The target is a beta-lactamase from Acinetobacter bereziniae, or possibly one domain of it, and the binder is a 75-residue minibinder.

Target sequence: MKNLILLLSFLPLMAYAEVNNLDLEKIQAKIHSNPVFKNTLDQCPADQKLSDGIKTTKTYFKKQQSCQNNIKSCYAKCLDKDGYACYFTALELQSANYKIDAEKLFQKGCEAGVPTACTNRASGIEFYAQQGLSIQQNQCITKAFKQTCDMNDPWGCTMYASKLISGIEPQIDYQKALKILNKSCQLAQDHPACIQSIELKQYILNTMKKK

Starting binder: MKVSEERKREIARRYSEKLAEVREEYPGIDEELVRLFPRLISEALTSPDFDVDQQRHMEYMLVSFMRRVREKNRR

Predicted starting complex, target first:
Amino acid sequence: MKNLILLLSFLPLMAYAEVNNLDLEKIQAKIHSNPVFKNTLDQCPADQKLSDGIKTTKTYFKKQQSCQNNIKSCYAKCLDKDGYACYFTALELQSANYKIDAEKLFQKGCEAGVPTACTNRASGIEFYAQQGLSIQQNQCITKAFKQTCDMNDPWGCTMYASKLISGIEPQIDYQKALKILNKSCQLAQDHPACIQSIELKQYILNTMKKK
Amino acid sequence: MKVSEERKREIARRYSEKLAEVREEYPGIDEELVRLFPRLISEALTSPDFDVDQQRHMEYMLVSFMRRVREKNRR
Repeated sequence: MKNLILLLSFLPLMAYAEVNNLDLEKIQAKIHSNPVFKNTLDQCPADQKLSDGIKTTKTYFKKQQSCQNNIKSCYAKCLDKDGYACYFTALELQSANYKIDAEKLFQKGCEAGVPTACTNRASGIEFYAQQGLSIQQNQCITKAFKQTCDMNDPWGCTMYASKLISGIEPQIDYQKALKILNKSCQLAQDHPACIQSIELKQYILNTMKKK
Repeated sequence: MKVSEERKREIARRYSEKLAEVREEYPGIDEELVRLFPRLISEALTSPDFDVDQQRHMEYMLVSFMRRVREKNRR
């Protein structure tokens, strides 16, 4: 029995509790009927007053676990303008396939100053665009990624560089993209955004060799 | 939130199918771009921290690049 207790205390930091699907179903129904979300998806996630990004995995997972342990309370905190409560509730909605409701909460988290919520909303605008993106939408998305990167969101930096190297312009500023990708890793070396930035850097370097 | 091994295999399959379509439609596509996305998927699938945000951003980068390829080759 002592050895089983010690083994449990050495399990990974990130033991996620499964969120009750009935609670998520009730939350998404409330989002559908709440007029505060009526025009939420029409808003651009750029030009928000952003807080500093979360750089440590410990702080991130501690906030996530707190939300998962009581998702109803987390949603209530989101309605009270707790931006991280919005962001983590949105992640649970997304995982349960309530994708549109997740986008609404990413936007609300963004408006409350959470950089990673703005990054997620900006990427969602691009992903869900069935008819392509207008010039204005492309400018909004690019600006949002730049601004979240400036506020030290590692995903903001990776997505900004990705947008630049997939860009419309005839000349791609590869040196600028490399600097931005380096920042993603400097912010958080073990973060998944850095892992993807390493692959994007390799792509850029190989492309530059070919000329 | 962790992504199941079955879901990871499905993502890899969908991506491989989409990449094959792009290569067939655009035979002159940059092979470094073609190699980028399997490497991104391989890194994600082997990561102990692969999660819903990583899946989201990986899939969204793919869509962005495919739109750019289509736009550049429209003529």

The site is a largely helical surface. The binder's second helix lies along the target's Glu199, Tyr203 and Lys210, while its third passes Tyr87, Asn120, Trp155, Met159 and Ser166. All structures and binding outcomes here are predictions from modeling, with nothing measured.

Each variant is compared with the parent, the best design so far. Substituted residues always belong to the binder, and the partners they touch belong to the target.

## Variant 1

Q: Glu32, in the second helix, lies against the target's Tyr203 and Lys210 and hydrogen-bonds to Asn206. Lys72, in the third, grazes Gly167 and Ile172. Does the E32Y, K72L variant gain or lose predicted affinity?

A: It loses a great deal, and the model cannot place it reliably. Removing an acid beside the target's Lys210 may matter, but the two substitutions cannot be separated here.

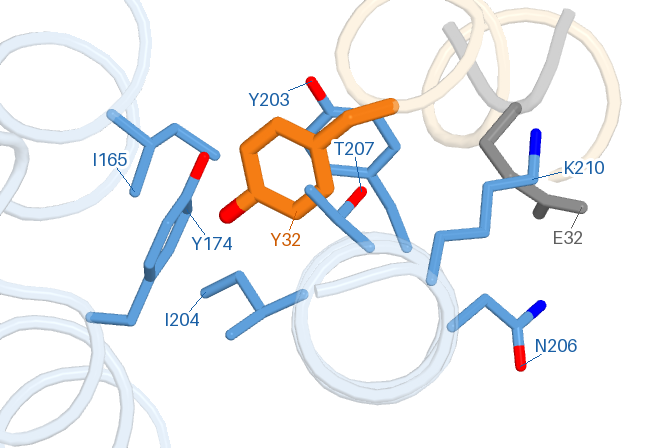
E32Y laid onto the parent's pose near Tyr203, Asn206 and Lys210, with the old side chain gray, the new one orange and target residues blue. Dashes in these pictures mark polar contacts in a single prediction; the text counts only contacts that most of the models share.

## Variant 2

Q: Arg39, in the second helix, forms a salt bridge with the target's Glu199. Tyr60, in the third, rests on Ser123, Gly124 and Phe127. How would predicted binding shift with R39I and Y60R?

A: It would likely weaken sharply, with no dependable pose. Isoleucine cannot form a salt bridge, and arginine puts a charge where a ring sat. Either could be responsible.

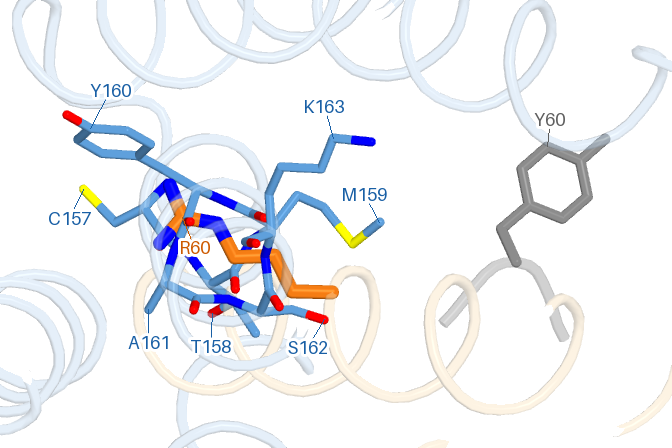
Y60R laid onto the parent's pose, with the target's Thr158, Met159, Ser162 and Lys163.

## Variant 3

Q: In the third helix, Gln54 touches the target's Trp155 and Pro192, and Phe65 covers Ile165 and Ser166. What is the call on Q54M with F65N: keep, cut or indifferent?

A: Cut; predicted binding is far worse and the placement uncertain. A small polar asparagine probably covers the target's Ile165 poorly, though methionine may share the blame.

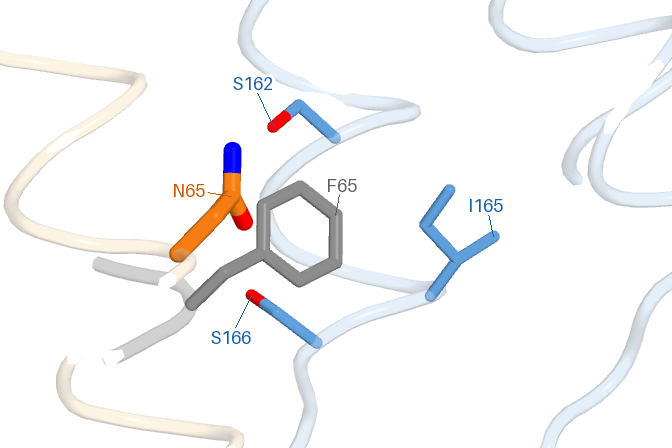
F65N laid onto the parent's pose, beside the target's Ser162, Ile165 and Ser166.

## Variant 4

Q: Leu33, in the second helix, leans on the target's Tyr203, and Arg39 pairs with Glu199. Would L33G with R39N hurt the binder's modeled grip?

A: Yes, severely, leaving no trustworthy complex. Glycine removes a hydrophobic side chain and tends to loosen helices, while asparagine has no charge to offer. Both are plausible causes.

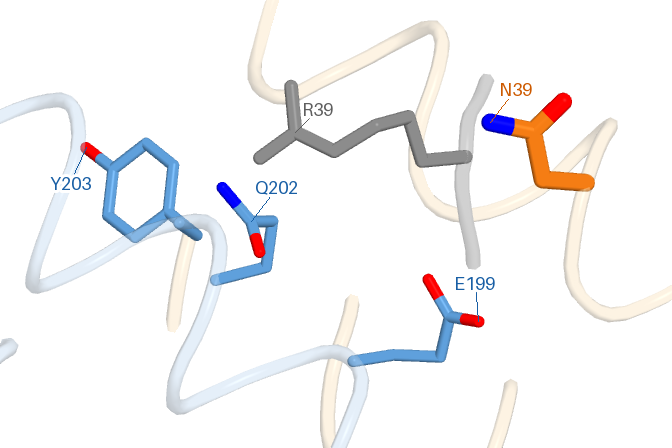
R39N with the target's Glu199, Gln202 and Tyr203.

## Variant 5

Q: Tyr60 lies on the target's Ser123, Gly124 and Phe127. Farther along the third helix, Arg67 hydrogen-bonds to the backbone of Glu126 and Ala129. Does Y60R with R67K gain or lose predicted affinity?

A: It loses heavily, and its position is unresolved. Lysine keeps the charge but lacks arginine's broad array of hydrogen-bond donors. Y60R appears in two poor variants, which is suggestive without isolating it.

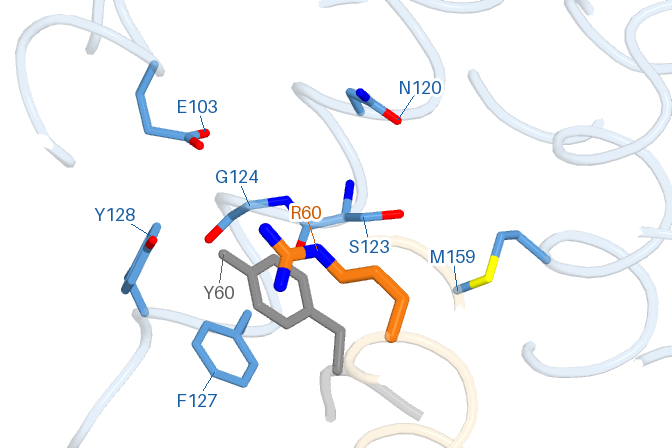
Y60R among the target's Ser123, Gly124, Phe127 and Met159.

## Variant 6

Q: Glu32 meets the target's Tyr203, Asn206 and Lys210. How would predicted binding shift with E32L alone?

A: It would likely become much weaker, with no convincing pose. This substitution stands alone, so position 32 itself matters. Leucine can pack, but it probably misses the acid's attraction to the target's Lys210.

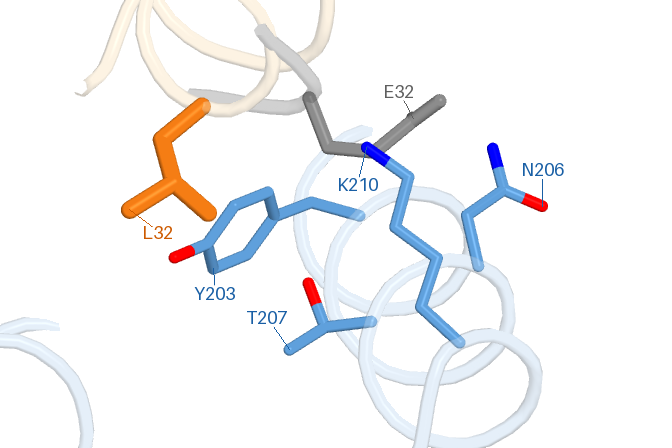
E32L laid onto the parent's pose, near the target's Tyr203, Asn206 and Lys210.

## Variant 7

Q: Glu31, in the second helix, has no lasting target contact, while Tyr60 sits against the target's Ser123, Gly124 and Phe127. Keep, cut or indifferent on E31F with Y60F?

A: Cut; computed binding falls steeply and the docking is unreliable. Position 60 loses only a hydroxyl, and position 31 has no contact to lose, so the contacts do not explain this result.

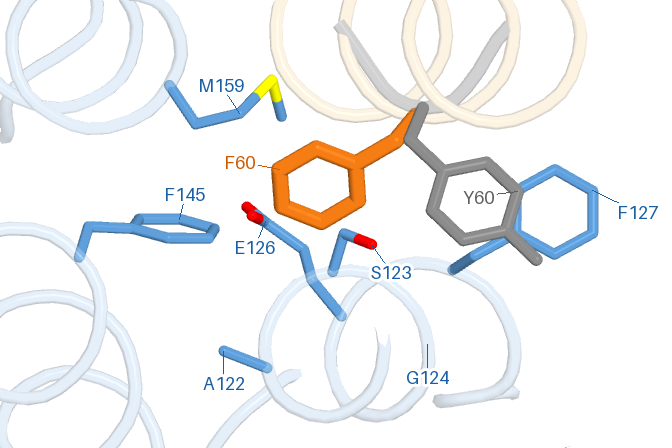
Y60F laid onto the parent's pose, with the target's Ser123, Gly124, Glu126 and Phe127.

## Variant 8

Q: Phe65 covers the target's Ile165 and Ser166. Would F65L hurt the predicted grip?

A: Yes, it is expected to weaken binding, and the pose becomes doubtful. Leucine is still hydrophobic, so this patch may need the reach and flat face of a ring. That would also fit the result with asparagine.

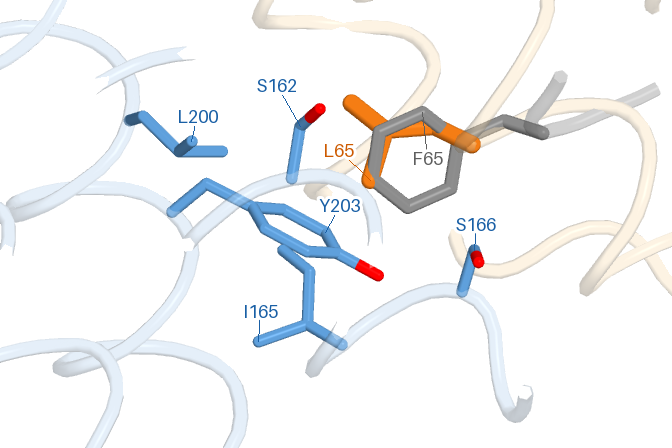
F65L near the target's Ser162, Ile165, Ser166 and Leu200.

## Variant 9

Q: Glu31 has no regular partner, whereas Met61, in the third helix, nestles among the target's Met159, Ser162, Gln196 and Leu200. Does E31D with M61F gain or lose predicted affinity?

A: It loses by a wide margin, without a credible placement. A rigid ring may not fit where flexible methionine does, though an effect of E31D cannot be excluded.

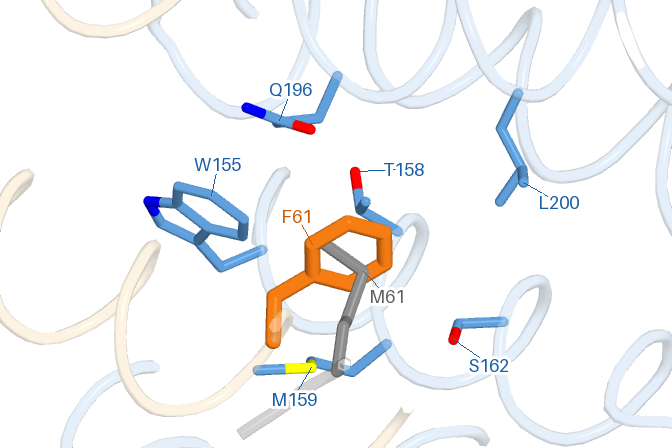
M61F among the target's Met159, Ser162, Gln196 and Leu200.

## Variant 10

Q: Tyr60 contacts the target's Ser123, Gly124 and Phe127, and Arg67 reaches the backbone of Glu126 and Ala129. How would predicted binding shift with Y60W and R67Q?

A: It would likely drop a long way, with the arrangement left unclear. Tryptophan may crowd the surface, and the shorter, neutral glutamine may miss the target's backbone.

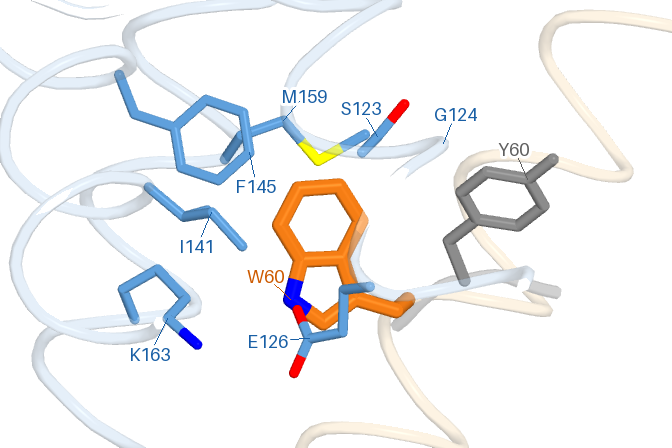
Y60W with the target's Ser123, Gly124, Glu126 and Phe145.

## Variant 11

Q: Glu32 touches the target's Tyr203 and Lys210 and hydrogen-bonds to Asn206. Keep, cut or indifferent on E32D?

A: Indifferent; predicted binding is about flat, so the parent stays. Asp32 gives up the target's Asn206 but still touches Tyr203 and forms a salt bridge with Lys210. Set beside leucine, this suggests that charge matters more than length here.

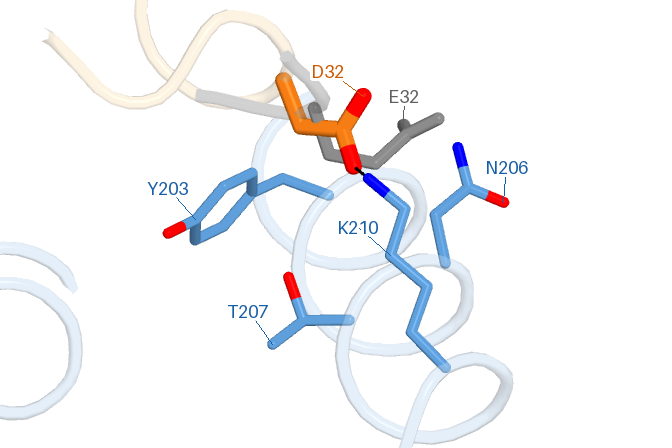
E32D beside the target's Tyr203, Asn206 and Lys210.

## Variant 12

Q: Asp30, in the loop before the second helix, forms a salt bridge with the target's Lys210, which Glu32 also touches. Would D30L with E32Q hurt the modeled grip?

A: Yes, greatly, and no clear pose emerges. Both acids near the target's Lys210 are gone. This fits a need for negative charge, although neither loss is tested separately.

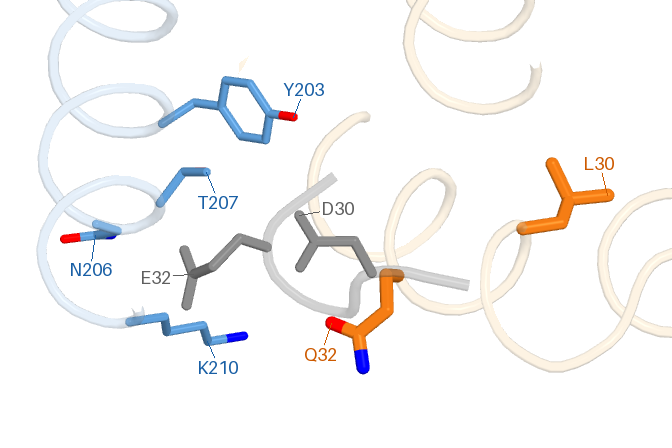
E32Q and D30L laid onto the parent's pose, near the target's Tyr203, Asn206 and Lys210.

## Variant 13

Q: Asp53, early in the third helix, hydrogen-bonds to the target's Tyr87 and Asn120 and touches Leu91. Does D53W gain or lose predicted affinity?

A: It loses affinity in the model and cannot be placed with confidence. Tryptophan is much larger and lacks the acid's hydrogen-bond acceptors, so it probably disrupts a compact polar fit.

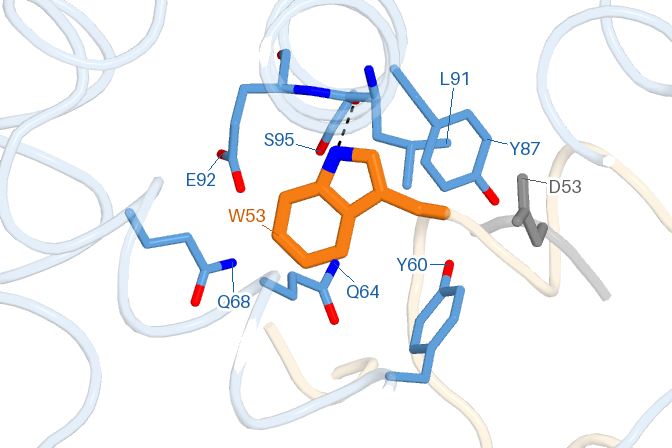
D53W near the target's Tyr87, Leu91, Glu92 and Ser95.

## Variant 14

Q: Arg68, in the third helix, rests on the target's Ser166, close to the likewise positive Lys163. How would predicted binding shift with R68T?

A: It would probably strengthen, and this variant becomes the parent. Thr68 touches the target's Ser166 and Ile168 and hydrogen-bonds to the Ser166 backbone. The gain plausibly comes from trading repulsion for a short polar contact.

Elsewhere, the binder's Met1 reaches the target's Leu91, and the binder's Tyr60 shifts from Gly124 and Phe127 toward Glu126 and Phe145.

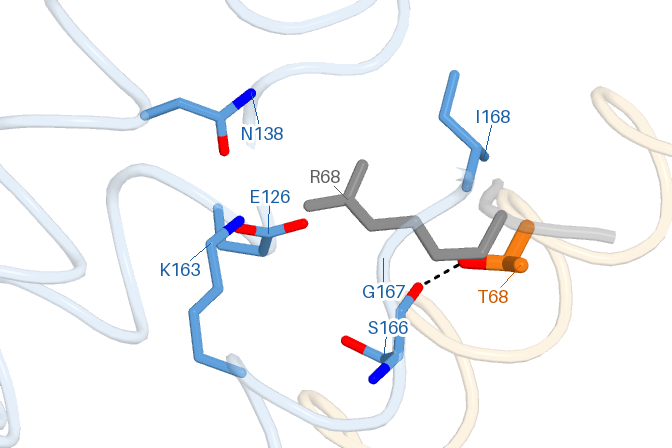
R68T with the target's Lys163, Ser166, Gly167 and Ile168.

## Variant 15

Q: Gln54 lies against the target's Trp155 and Pro192, and Val63, also in the third helix, touches Phe127. Keep, cut or indifferent on Q54W with V63T?

A: Keep; predicted binding improves, and both substitutions join R68T in the parent. Trp54 retains the old partners, extends to the target's Ile195 and hydrogen-bonds to Gln196. Thr63 stays on Phe127, and the binder's Met1 adds the target's Ser95.

The indole seems well suited to a hydrophobic patch with a polar edge, but no variant separates its contribution from threonine's.

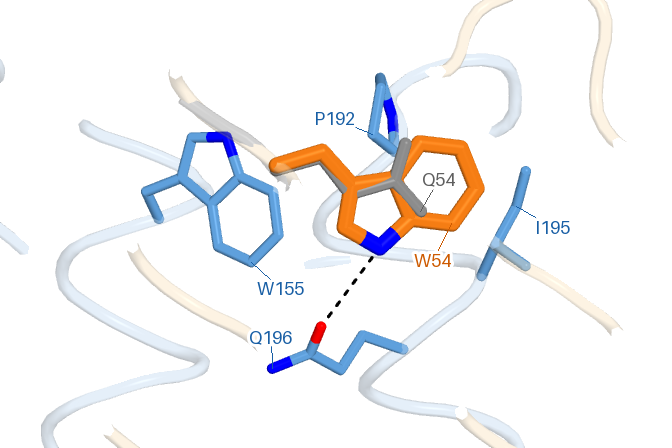
Q54W among the target's Trp155, Pro192, Ile195 and Gln196.

## Variant 16

Q: Ser64, in the third helix, sits against the target's Glu126 and hydrogen-bonds to both it and Ser166. Would S64L hurt the predicted grip?

A: Yes, markedly, and the model offers no secure pose. Leucine gives up the hydroxyl and needs more room, which this parent may not provide.

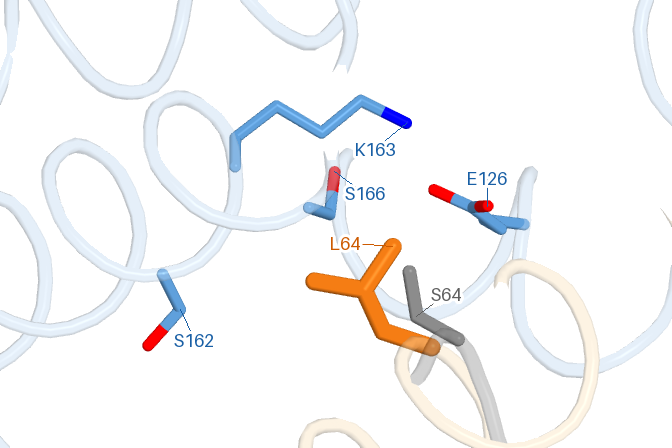
S64L near the target's Glu126, Ser162, Lys163 and Ser166.

## Variant 17

Q: Tyr60, initially on the target's Ser123, Gly124 and Phe127, has since leaned toward Glu126 and Phe145. One turn away, Ser64 hydrogen-bonds to Glu126 and Ser166. Does Y60A with S64L gain or lose predicted affinity?

A: It gains, and both substitutions enter the parent. Ala60 touches the target's Ser123 and Glu126, while Leu64 fits against Glu126, Ser162, Lys163 and Ser166. The binder's Arg56 adds packing with the target's Ser123, and its Arg67 with Gly132.

The same leucine fares badly beside tyrosine, so shrinking position 60 probably makes room for it. Y60A is not tested alone, and the benefit may require the pair.

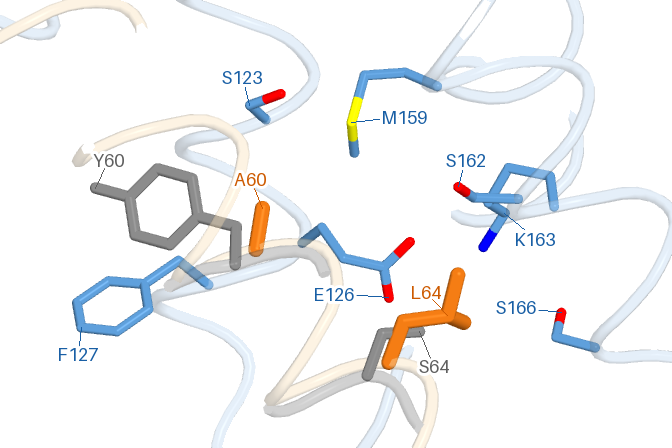
Y60A and S64L with the target's Ser123, Glu126, Ser162, Lys163 and Ser166.

## Variant 18

Q: Leu19, in the first helix, makes no consistent target contact. Asp53 now forms a salt bridge with the target's Lys55 while hydrogen-bonding to Tyr87 and Asn120. How would predicted binding shift with L19M and D53E?

A: It would likely weaken drastically, with an uncertain pose, so the parent stays. Glutamate keeps the charge but may overshoot partners that aspartate fits. L19M could also disturb the binder's own fold.

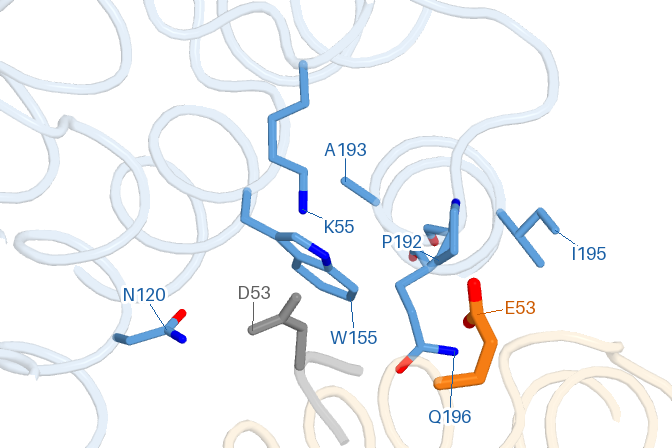
D53E laid onto the parent's pose, with the target's Lys55, Asn120, Trp155 and Pro192.

## What the target wants

The best design is variant 17, carrying Q54W, Y60A, V63T, S64L and R68T. It is predicted to bind far better than the starting design, with a confidently modeled interface.

Final binder: MKVSEERKREIARRYSEKLAEVREEYPGIDEELVRLFPRLISEALTSPDFDVDWQRHMEAMLTLFMRTVREKNRR

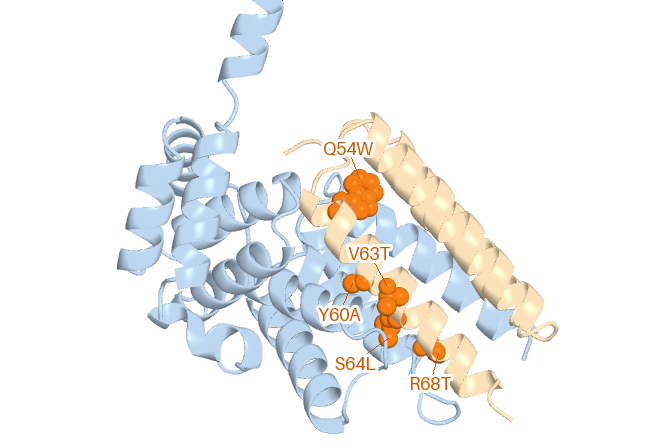
The final complex, with the target pale blue, the binder pale orange and the side chains that differ from the start as orange spheres.

Along the binder's second helix, the predictions favor an acid at position 32, either glutamate or aspartate, facing the target's Lys210. The binder's Leu33 and Leu36 cover the target's Tyr203, and its Arg39 pairs with Glu199. Positions 33 and 39 fare poorly when replaced, though only in combined variants, and position 36 is untested.

Along the third helix, they favor aspartate at 53 for the target's Lys55, Tyr87 and Asn120, and tryptophan at 54, tested together with Thr63, for the patch around Trp155. The binder's Arg56 and His57, never varied, hydrogen-bond around the target's Asn120. Flexible Met61 and aromatic Phe65 supply hydrophobic packing, and Arg67 holds the target's backbone. The predictions also favor alanine at 60 paired with leucine at 64, and a small, neutral, polar threonine at 68 near the target's Lys163.

They argue against removing the charge at binder position 32, enlarging 53, shrinking 65 or keeping arginine at 68. They also argue against leucine at 64 while tyrosine remains at 60, so those neighbors are best chosen together.